Q: The target is a cyclin N-terminal domain-containing protein from Poaceae, possibly a single domain of it: MEMVEADAAAAASAWPGSSRRSHLLQFLLHASNRLDLRPIVKYSALSFFDGRFLPALPRKMGFYGARSGWAIRSWLIEPLRDSNLELFVLVAVWIASKIHEMRPLSVKSLKALSDRIIADQHFTCRDFADAELVFMEVKPLG

The starting design is a 63-residue minibinder: SKKIKEMKKELLKYIKNGGSKEELFELYAKFFGNFDEFEDLSDEDKKEAYSLQRIFLIIVFSN

Predicted starting complex, target first:
Amino acid sequence: MEMVEADAAAAASAWPGSSRRSHLLQFLLHASNRLDLRPIVKYSALSFFDGRFLPALPRKMGFYGARSGWAIRSWLIEPLRDSNLELFVLVAVWIASKIHEMRPLSVKSLKALSDRIIADQHFTCRDFADAELVFMEVKPLG
Amino acid sequence: SKKIKEMKKELLKYIKNGGSKEELFELYAKFFGNFDEFEDLSDEDKKEAYSLQRIFLIIVFSN
């Protein structure tokens, strides 16, 4: 009985609306607090990540990674690890700052934060730049 | 500033011609894909580069 219910709970917590998504949204709020983000930057980043990037990602992973020289960046989305998703949360914040602030967050400050709050992986400034390009190309239909 | 003038020309050309999203991403990667390219610019040139970058991003995220 418990094993069947656990299996159903695991299936119900799959992509999207999963514990994975909940973790990433909490990670965004944590990063937002660490960076003391203005509400417009925080909510814009949330909209970009949760409203645009995350919903489109499962349908687009192999397709976007294979075209236009993006193959060398495919490691960011294949395999799709929790640390890579955390990187994309910080990229959403970075893009939001570029849109809404006179002086955007620097990639060096984001890399420094990532070294402190992403547990299993150290990303380079180059990785942030590559992830930004991947983030921009992933777009939901209509 | 030579790079910034080129950015302006290419962005205006893109807007005028109504280019594809793939073309827009290629231009963004060309001008903004190197994270350290703007570090040696004057404060004035940095502000202009950031303004151009903002326009690219607004087009991408606003449709």

Where do they meet?

A: The structures and outcomes here are all computed, not measured. Binder helix 4 lays L57 and F61 on a largely hydrophobic target surface that includes F48, I95, I99 and M136. Helix 2 covers target E132, L133 and E137, and helix 3 reaches V107 and R126. Each step edits the baseline, the best design so far.

Q: What do K21→E in helix 2 and I58→F in helix 4 do?

A: Predicted affinity is about the same, so neither is kept. A like-charge pairing with target K139 becomes a salt bridge, while position 58 loses its faint touch on target I99. Binder N34 also loses a hydrogen bond and L57 a contact, perhaps offsetting the bridge.

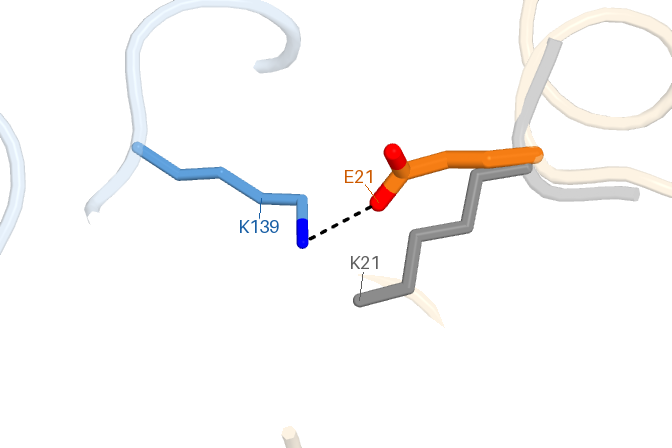
K21→E beside target K139, with the old side chain gray, the new one orange and target residues blue. These views use one predicted model apiece and draw its polar contacts as dashes; the text counts only contacts that most of the models share.

Q: And G33→E in helix 2 with F61→M in helix 4?

A: The prediction is about level, and the baseline stays. Glutamate replaces a backbone hydrogen bond to target R126 with salt bridges to R73 and R126, but sits near the negative D130. Methionine meets the same target residues as phenylalanine, suggesting that this pocket accepts either hydrophobic side chain.

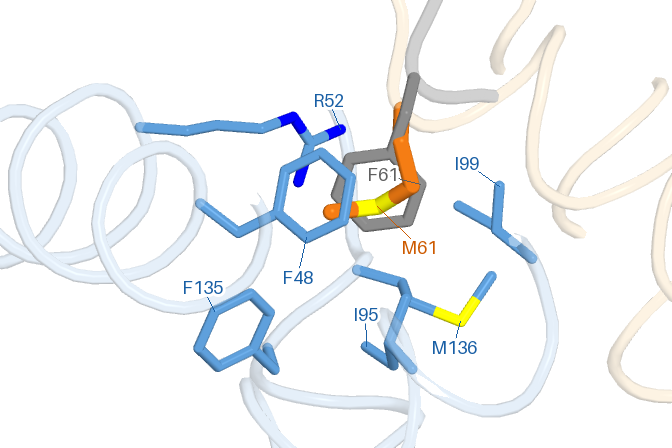
F61→M among target F48, R52, I95, I99, F135 and M136.

Q: What about E22→D in helix 2 with I58→G?

A: The pair is predicted to impair binding and is dropped. Binder E22 has no steady partner, whereas aspartate sits near the like charge of target E137. Glycine gives up a marginal contact with target I99 and may destabilize helix 4. Either edit could be responsible.

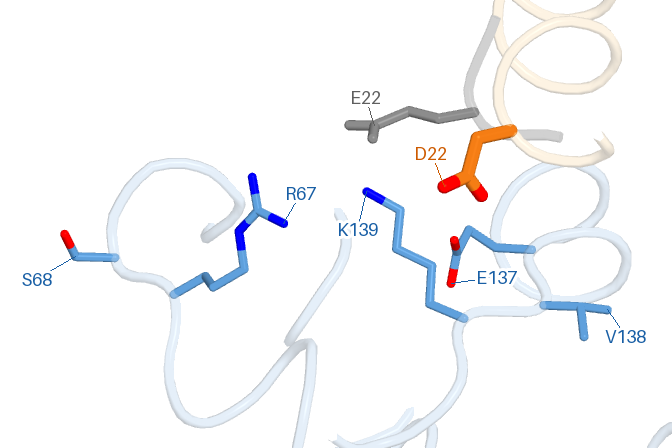
E22→D with target R67, S68, E137, V138 and K139.

Q: How does K47→M in helix 4 fare?

A: It comes out ahead in the prediction and becomes the baseline. Lysine makes no lasting contact, but methionine rests against target M102 and R103. An uncharged, flexible chain probably suits both the neighboring methionine and the arginine's hydrocarbon stem.

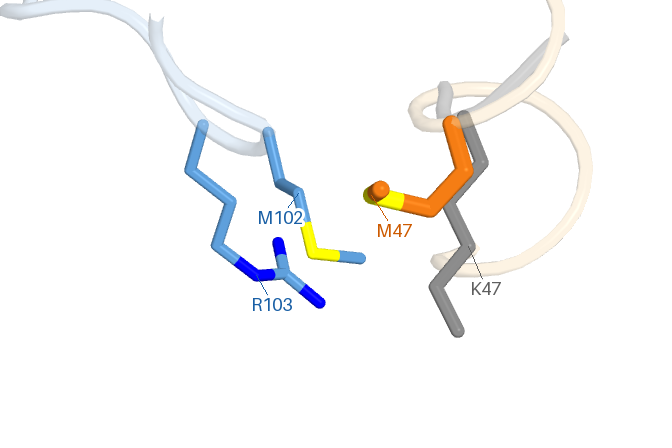
K47→M beside target M102 and R103.

Q: And S51→L, a turn further along?

A: It is expected to hurt, so serine stays. Neither side chain engages the target, yet binder Y28 loses its contact with target L133, and binder G33 and F35 lose theirs with R126. The local contacts don't explain these distant losses.

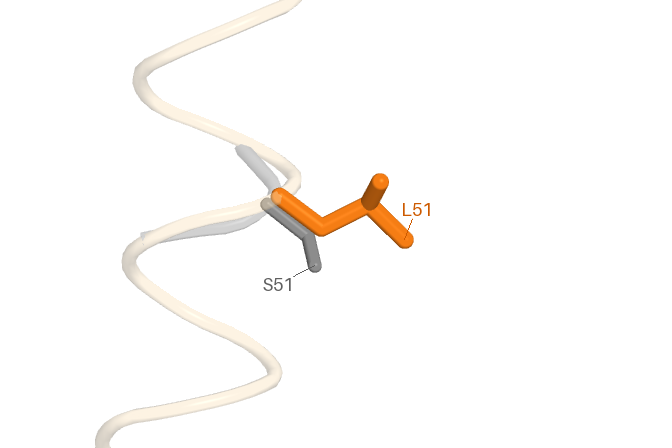
S51→L, with no target residue near enough to draw.

Q: What happens with M47→V and Y50→S, both in helix 4?

A: Predicted affinity hardly moves, and the baseline stands. Position 47 lets go of target M102 and R103, and position 50 of R103 and P104. The contacts don't explain why so much packing can go without an evident cost.

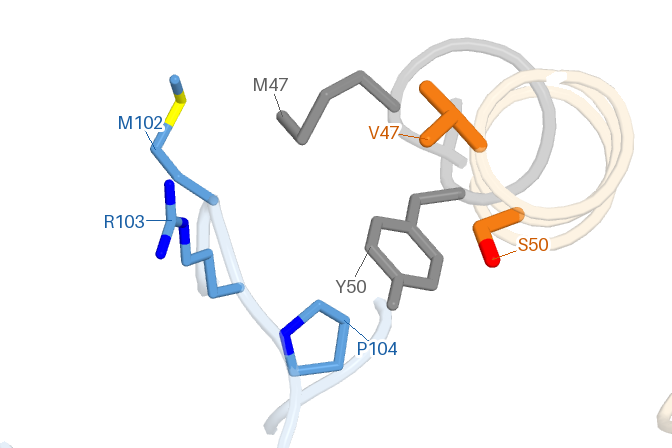
Y50→S and M47→V with target M102, R103 and P104.

Q: What about R54→F in the same helix?

A: Predicted affinity is far lower, and the edit is discarded. Arginine hydrogen-bonds to the backbone of target K98, I99 and E101 and lies against I99. Phenylalanine's ring cannot donate those bonds, which may be why the binder can no longer be placed reliably.

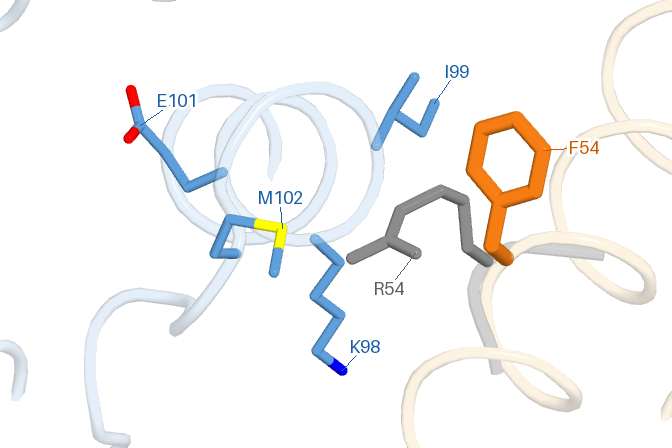
R54→F with target K98, I99, E101 and M102.

Q: And K21→D with R54→G?

A: This step comes out far behind in the prediction, so neither edit stays. Aspartate turns a glancing contact with target K139 into a salt bridge, but glycine loses arginine's hydrogen bonds and only grazes target K98 and I99. Given the previous step, the missing arginine is the likelier cause.

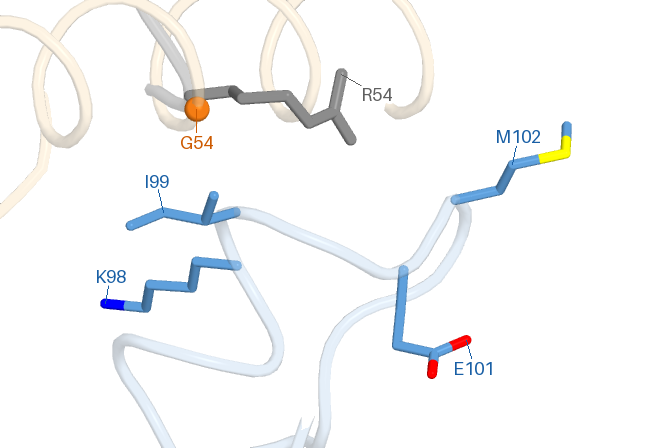
R54→G with target K98, I99, E101 and M102.

Q: What does E39→K in helix 3 do?

A: It leaves predicted binding about where it is and is not adopted. In this baseline glutamate only brushes target K108, and lysine puts a like charge nearby. Two flexible lysines can probably avoid each other at little cost.

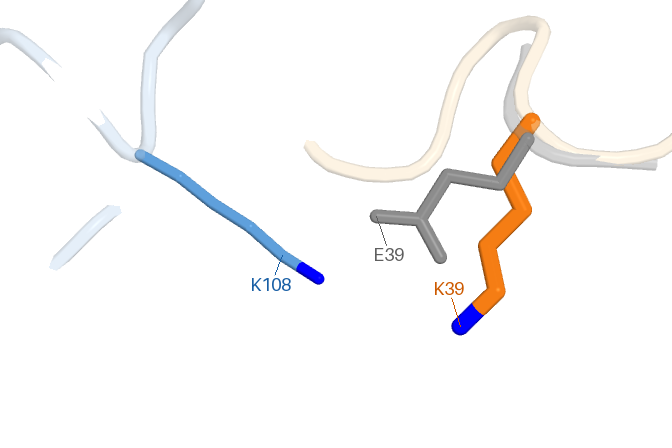
E39→K beside target K108.

Q: How about L57→Y in helix 4?

A: It is predicted to impair binding, so leucine remains. Tyrosine keeps the contacts with target I95, K98, I99 and M136 and adds hydrogen bonds to K98 and E132. However, binder F35 parts from target R126, and binder M47 from target R103. Accommodating the hydroxyl-bearing ring may cost more than its bonds return.

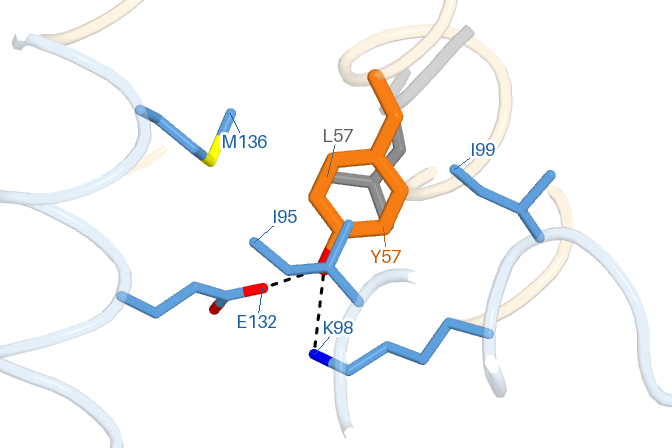
L57→Y among target I95, K98, I99, E132 and M136.

Q: And L57→F with nearby V60→A?

A: The prediction is roughly a tie, leaving the baseline in place. Phenylalanine keeps leucine's partners and adds target E132, while alanine gives up valine's contact with target M136. Binder Q53 gains a hydrogen bond to target K98 as some other contacts fade. A ring at 57 thus seems tolerable, either because it lacks the hydroxyl or because alanine makes room.

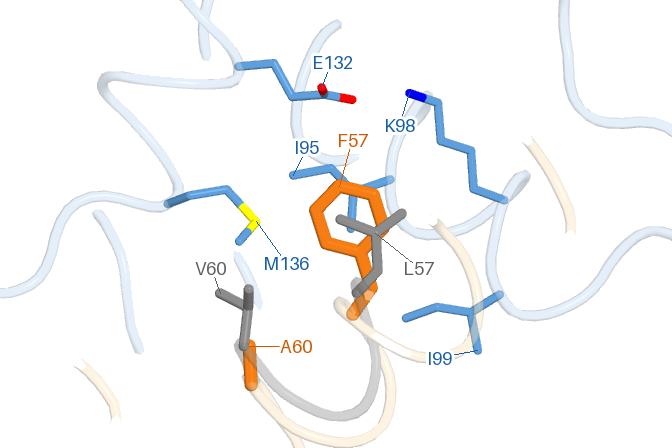
L57→F and V60→A with target I95, K98, I99, E132 and M136.

Q: What comes of Q53→S with R54→I?

A: They are expected to hurt greatly and are dropped. In the baseline, Q53 leans on target K98 and R54 bonds to the target backbone. The edited binder has no dependable modelled position. Q53→S is not isolated, but all three steps that remove R54 fare very poorly, which points to its hydrogen bonds.

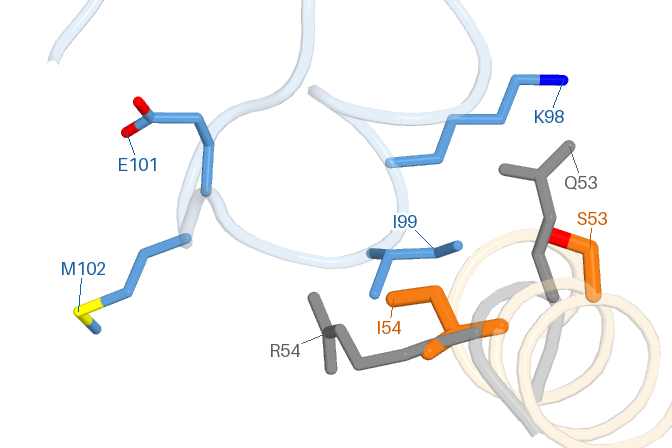
R54→I and Q53→S with target K98, I99, E101 and M102.

Q: And Y50→D?

A: Predicted affinity is much lower, so tyrosine stays. Its packing against target R103 and P104 disappears, and binder M47 loses target M102 and R103. Lost packing is unlikely to be the whole reason, since serine here is tolerated alongside M47→V. Aspartate's charge or its poor fit in a helix may matter.

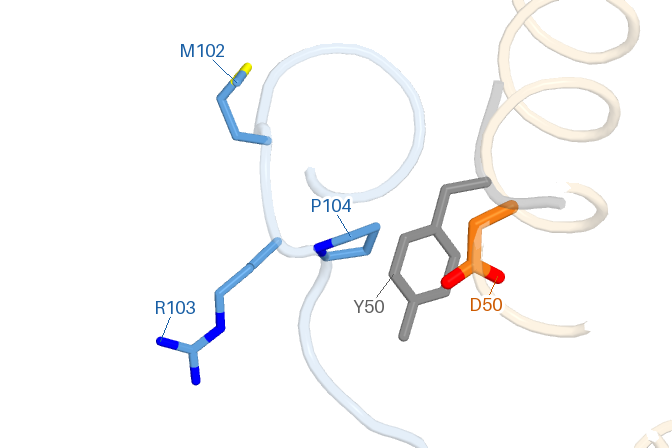
Y50→D with target M102, R103 and P104.

Q: What about F35→P in helix 3 with D43→E in helix 4?

A: The pair is predicted to improve binding, and both edits join the baseline. Proline keeps target V107 and exchanges C125 and R126 for W94 and A129. Glutamate forms a salt bridge with target R103, where the shorter aspartate has no stable partner. The extra reach may help, and proline may suit the start of a helix, but neither edit can be credited alone.

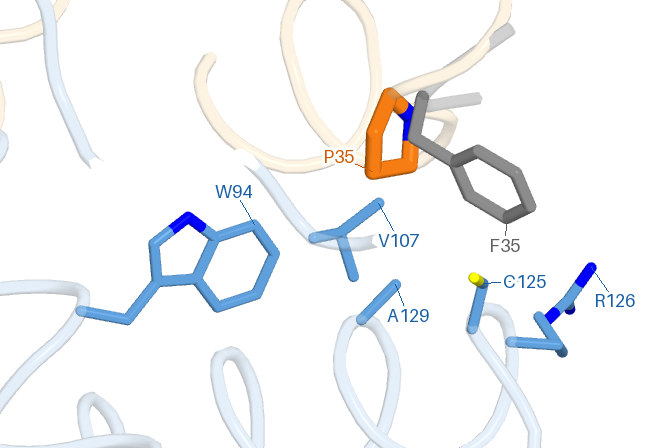
F35→P with target W94, V107, C125, R126 and A129.

Q: How does E26→D in helix 2 fare?

A: Predicted affinity is essentially unchanged, so glutamate stays. Aspartate gives this previously unengaged position a salt bridge to target R67. The pair may be too exposed to water to add much.

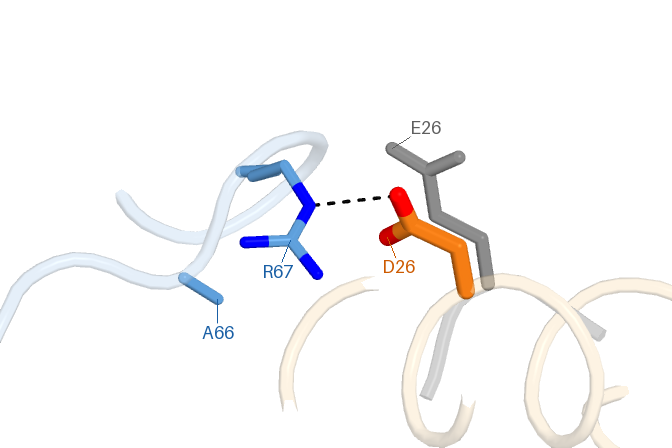
E26→D near target A66 and R67.

Q: And E22→R?

A: It comes out about even in the prediction and is not kept. Where glutamate has no consistent contact, arginine forms a salt bridge with target E137 but also approaches the positive R67. Attraction and repulsion may cancel.

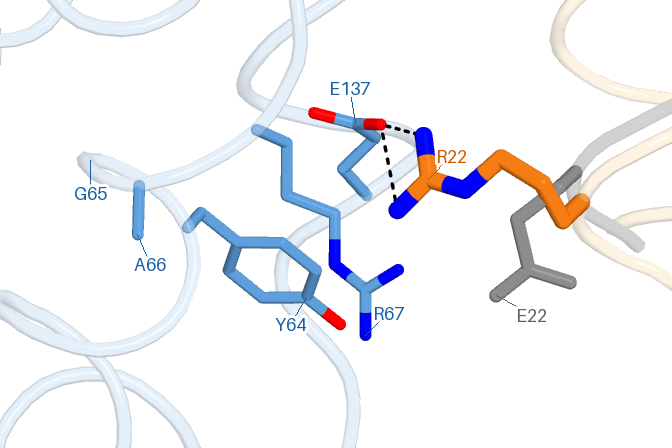
E22→R with target Y64, G65, A66, R67 and E137.

Q: What does F25→I in helix 2 do?

A: Predicted affinity is higher, and the edit is carried forward. Isoleucine retains target M136 and E137 and adds Y64 in a target loop, although binder P35 loses target W94. The smaller, branched side chain may let that loop settle closer.

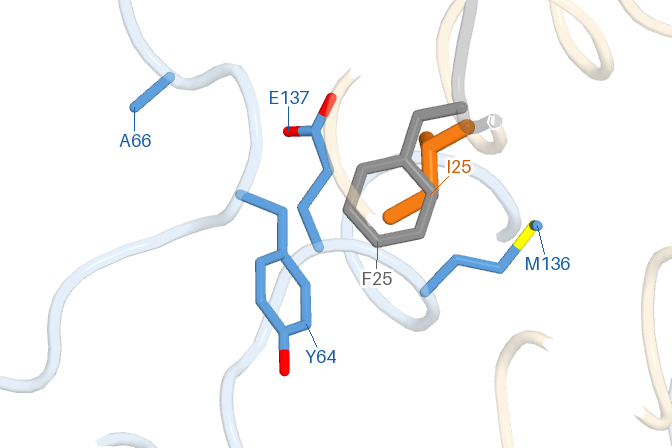
F25→I with target Y64, A66, M136 and E137.

Q: Which design is best overall?

A: The one carrying F25→I, F35→P, D43→E and K47→M. It comes out far ahead of the start in the prediction, with a confidently modelled interface. Its sequence is: SKKIKEMKKELLKYIKNGGSKEELIELYAKFFGNPDEFEDLSEEDKMEAYSLQRIFLIIVFSN

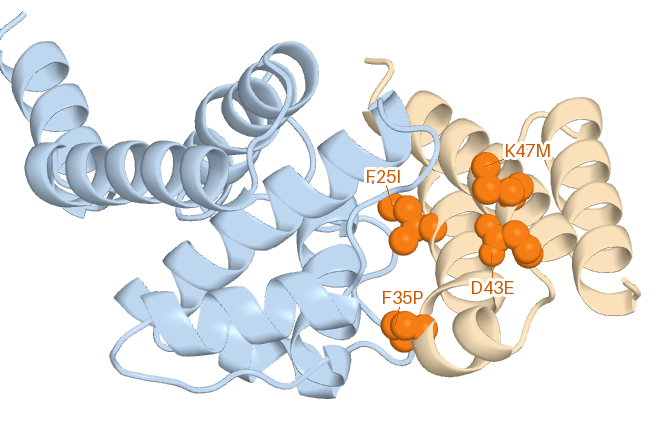
The whole final complex, with the target pale blue, the binder pale orange and side chains that differ from the start as orange spheres.

Q: So what does this target want from a binder?

A: The predictions most clearly favor arginine at binder position 54, bonding to the backbone of target K98, I99 and E101. Beside it, they favor hydrophobic side chains at 57 and 61 over target I95 and M136. Binder Y28 hydrogen-bonds to target K98 and E132, though no edit tests it.

Around that core, they favor methionine at 47 and tyrosine at 50 against target M102 to P104, isoleucine at 25 between target Y64 and M136, and proline at 35 combined with glutamate at 43.

They argue against replacing R54, and against aspartate at 50, leucine at 51, tyrosine at 57, or aspartate at 22 paired with glycine at 58. New salt bridges from helix 2 bring no clear predicted gain.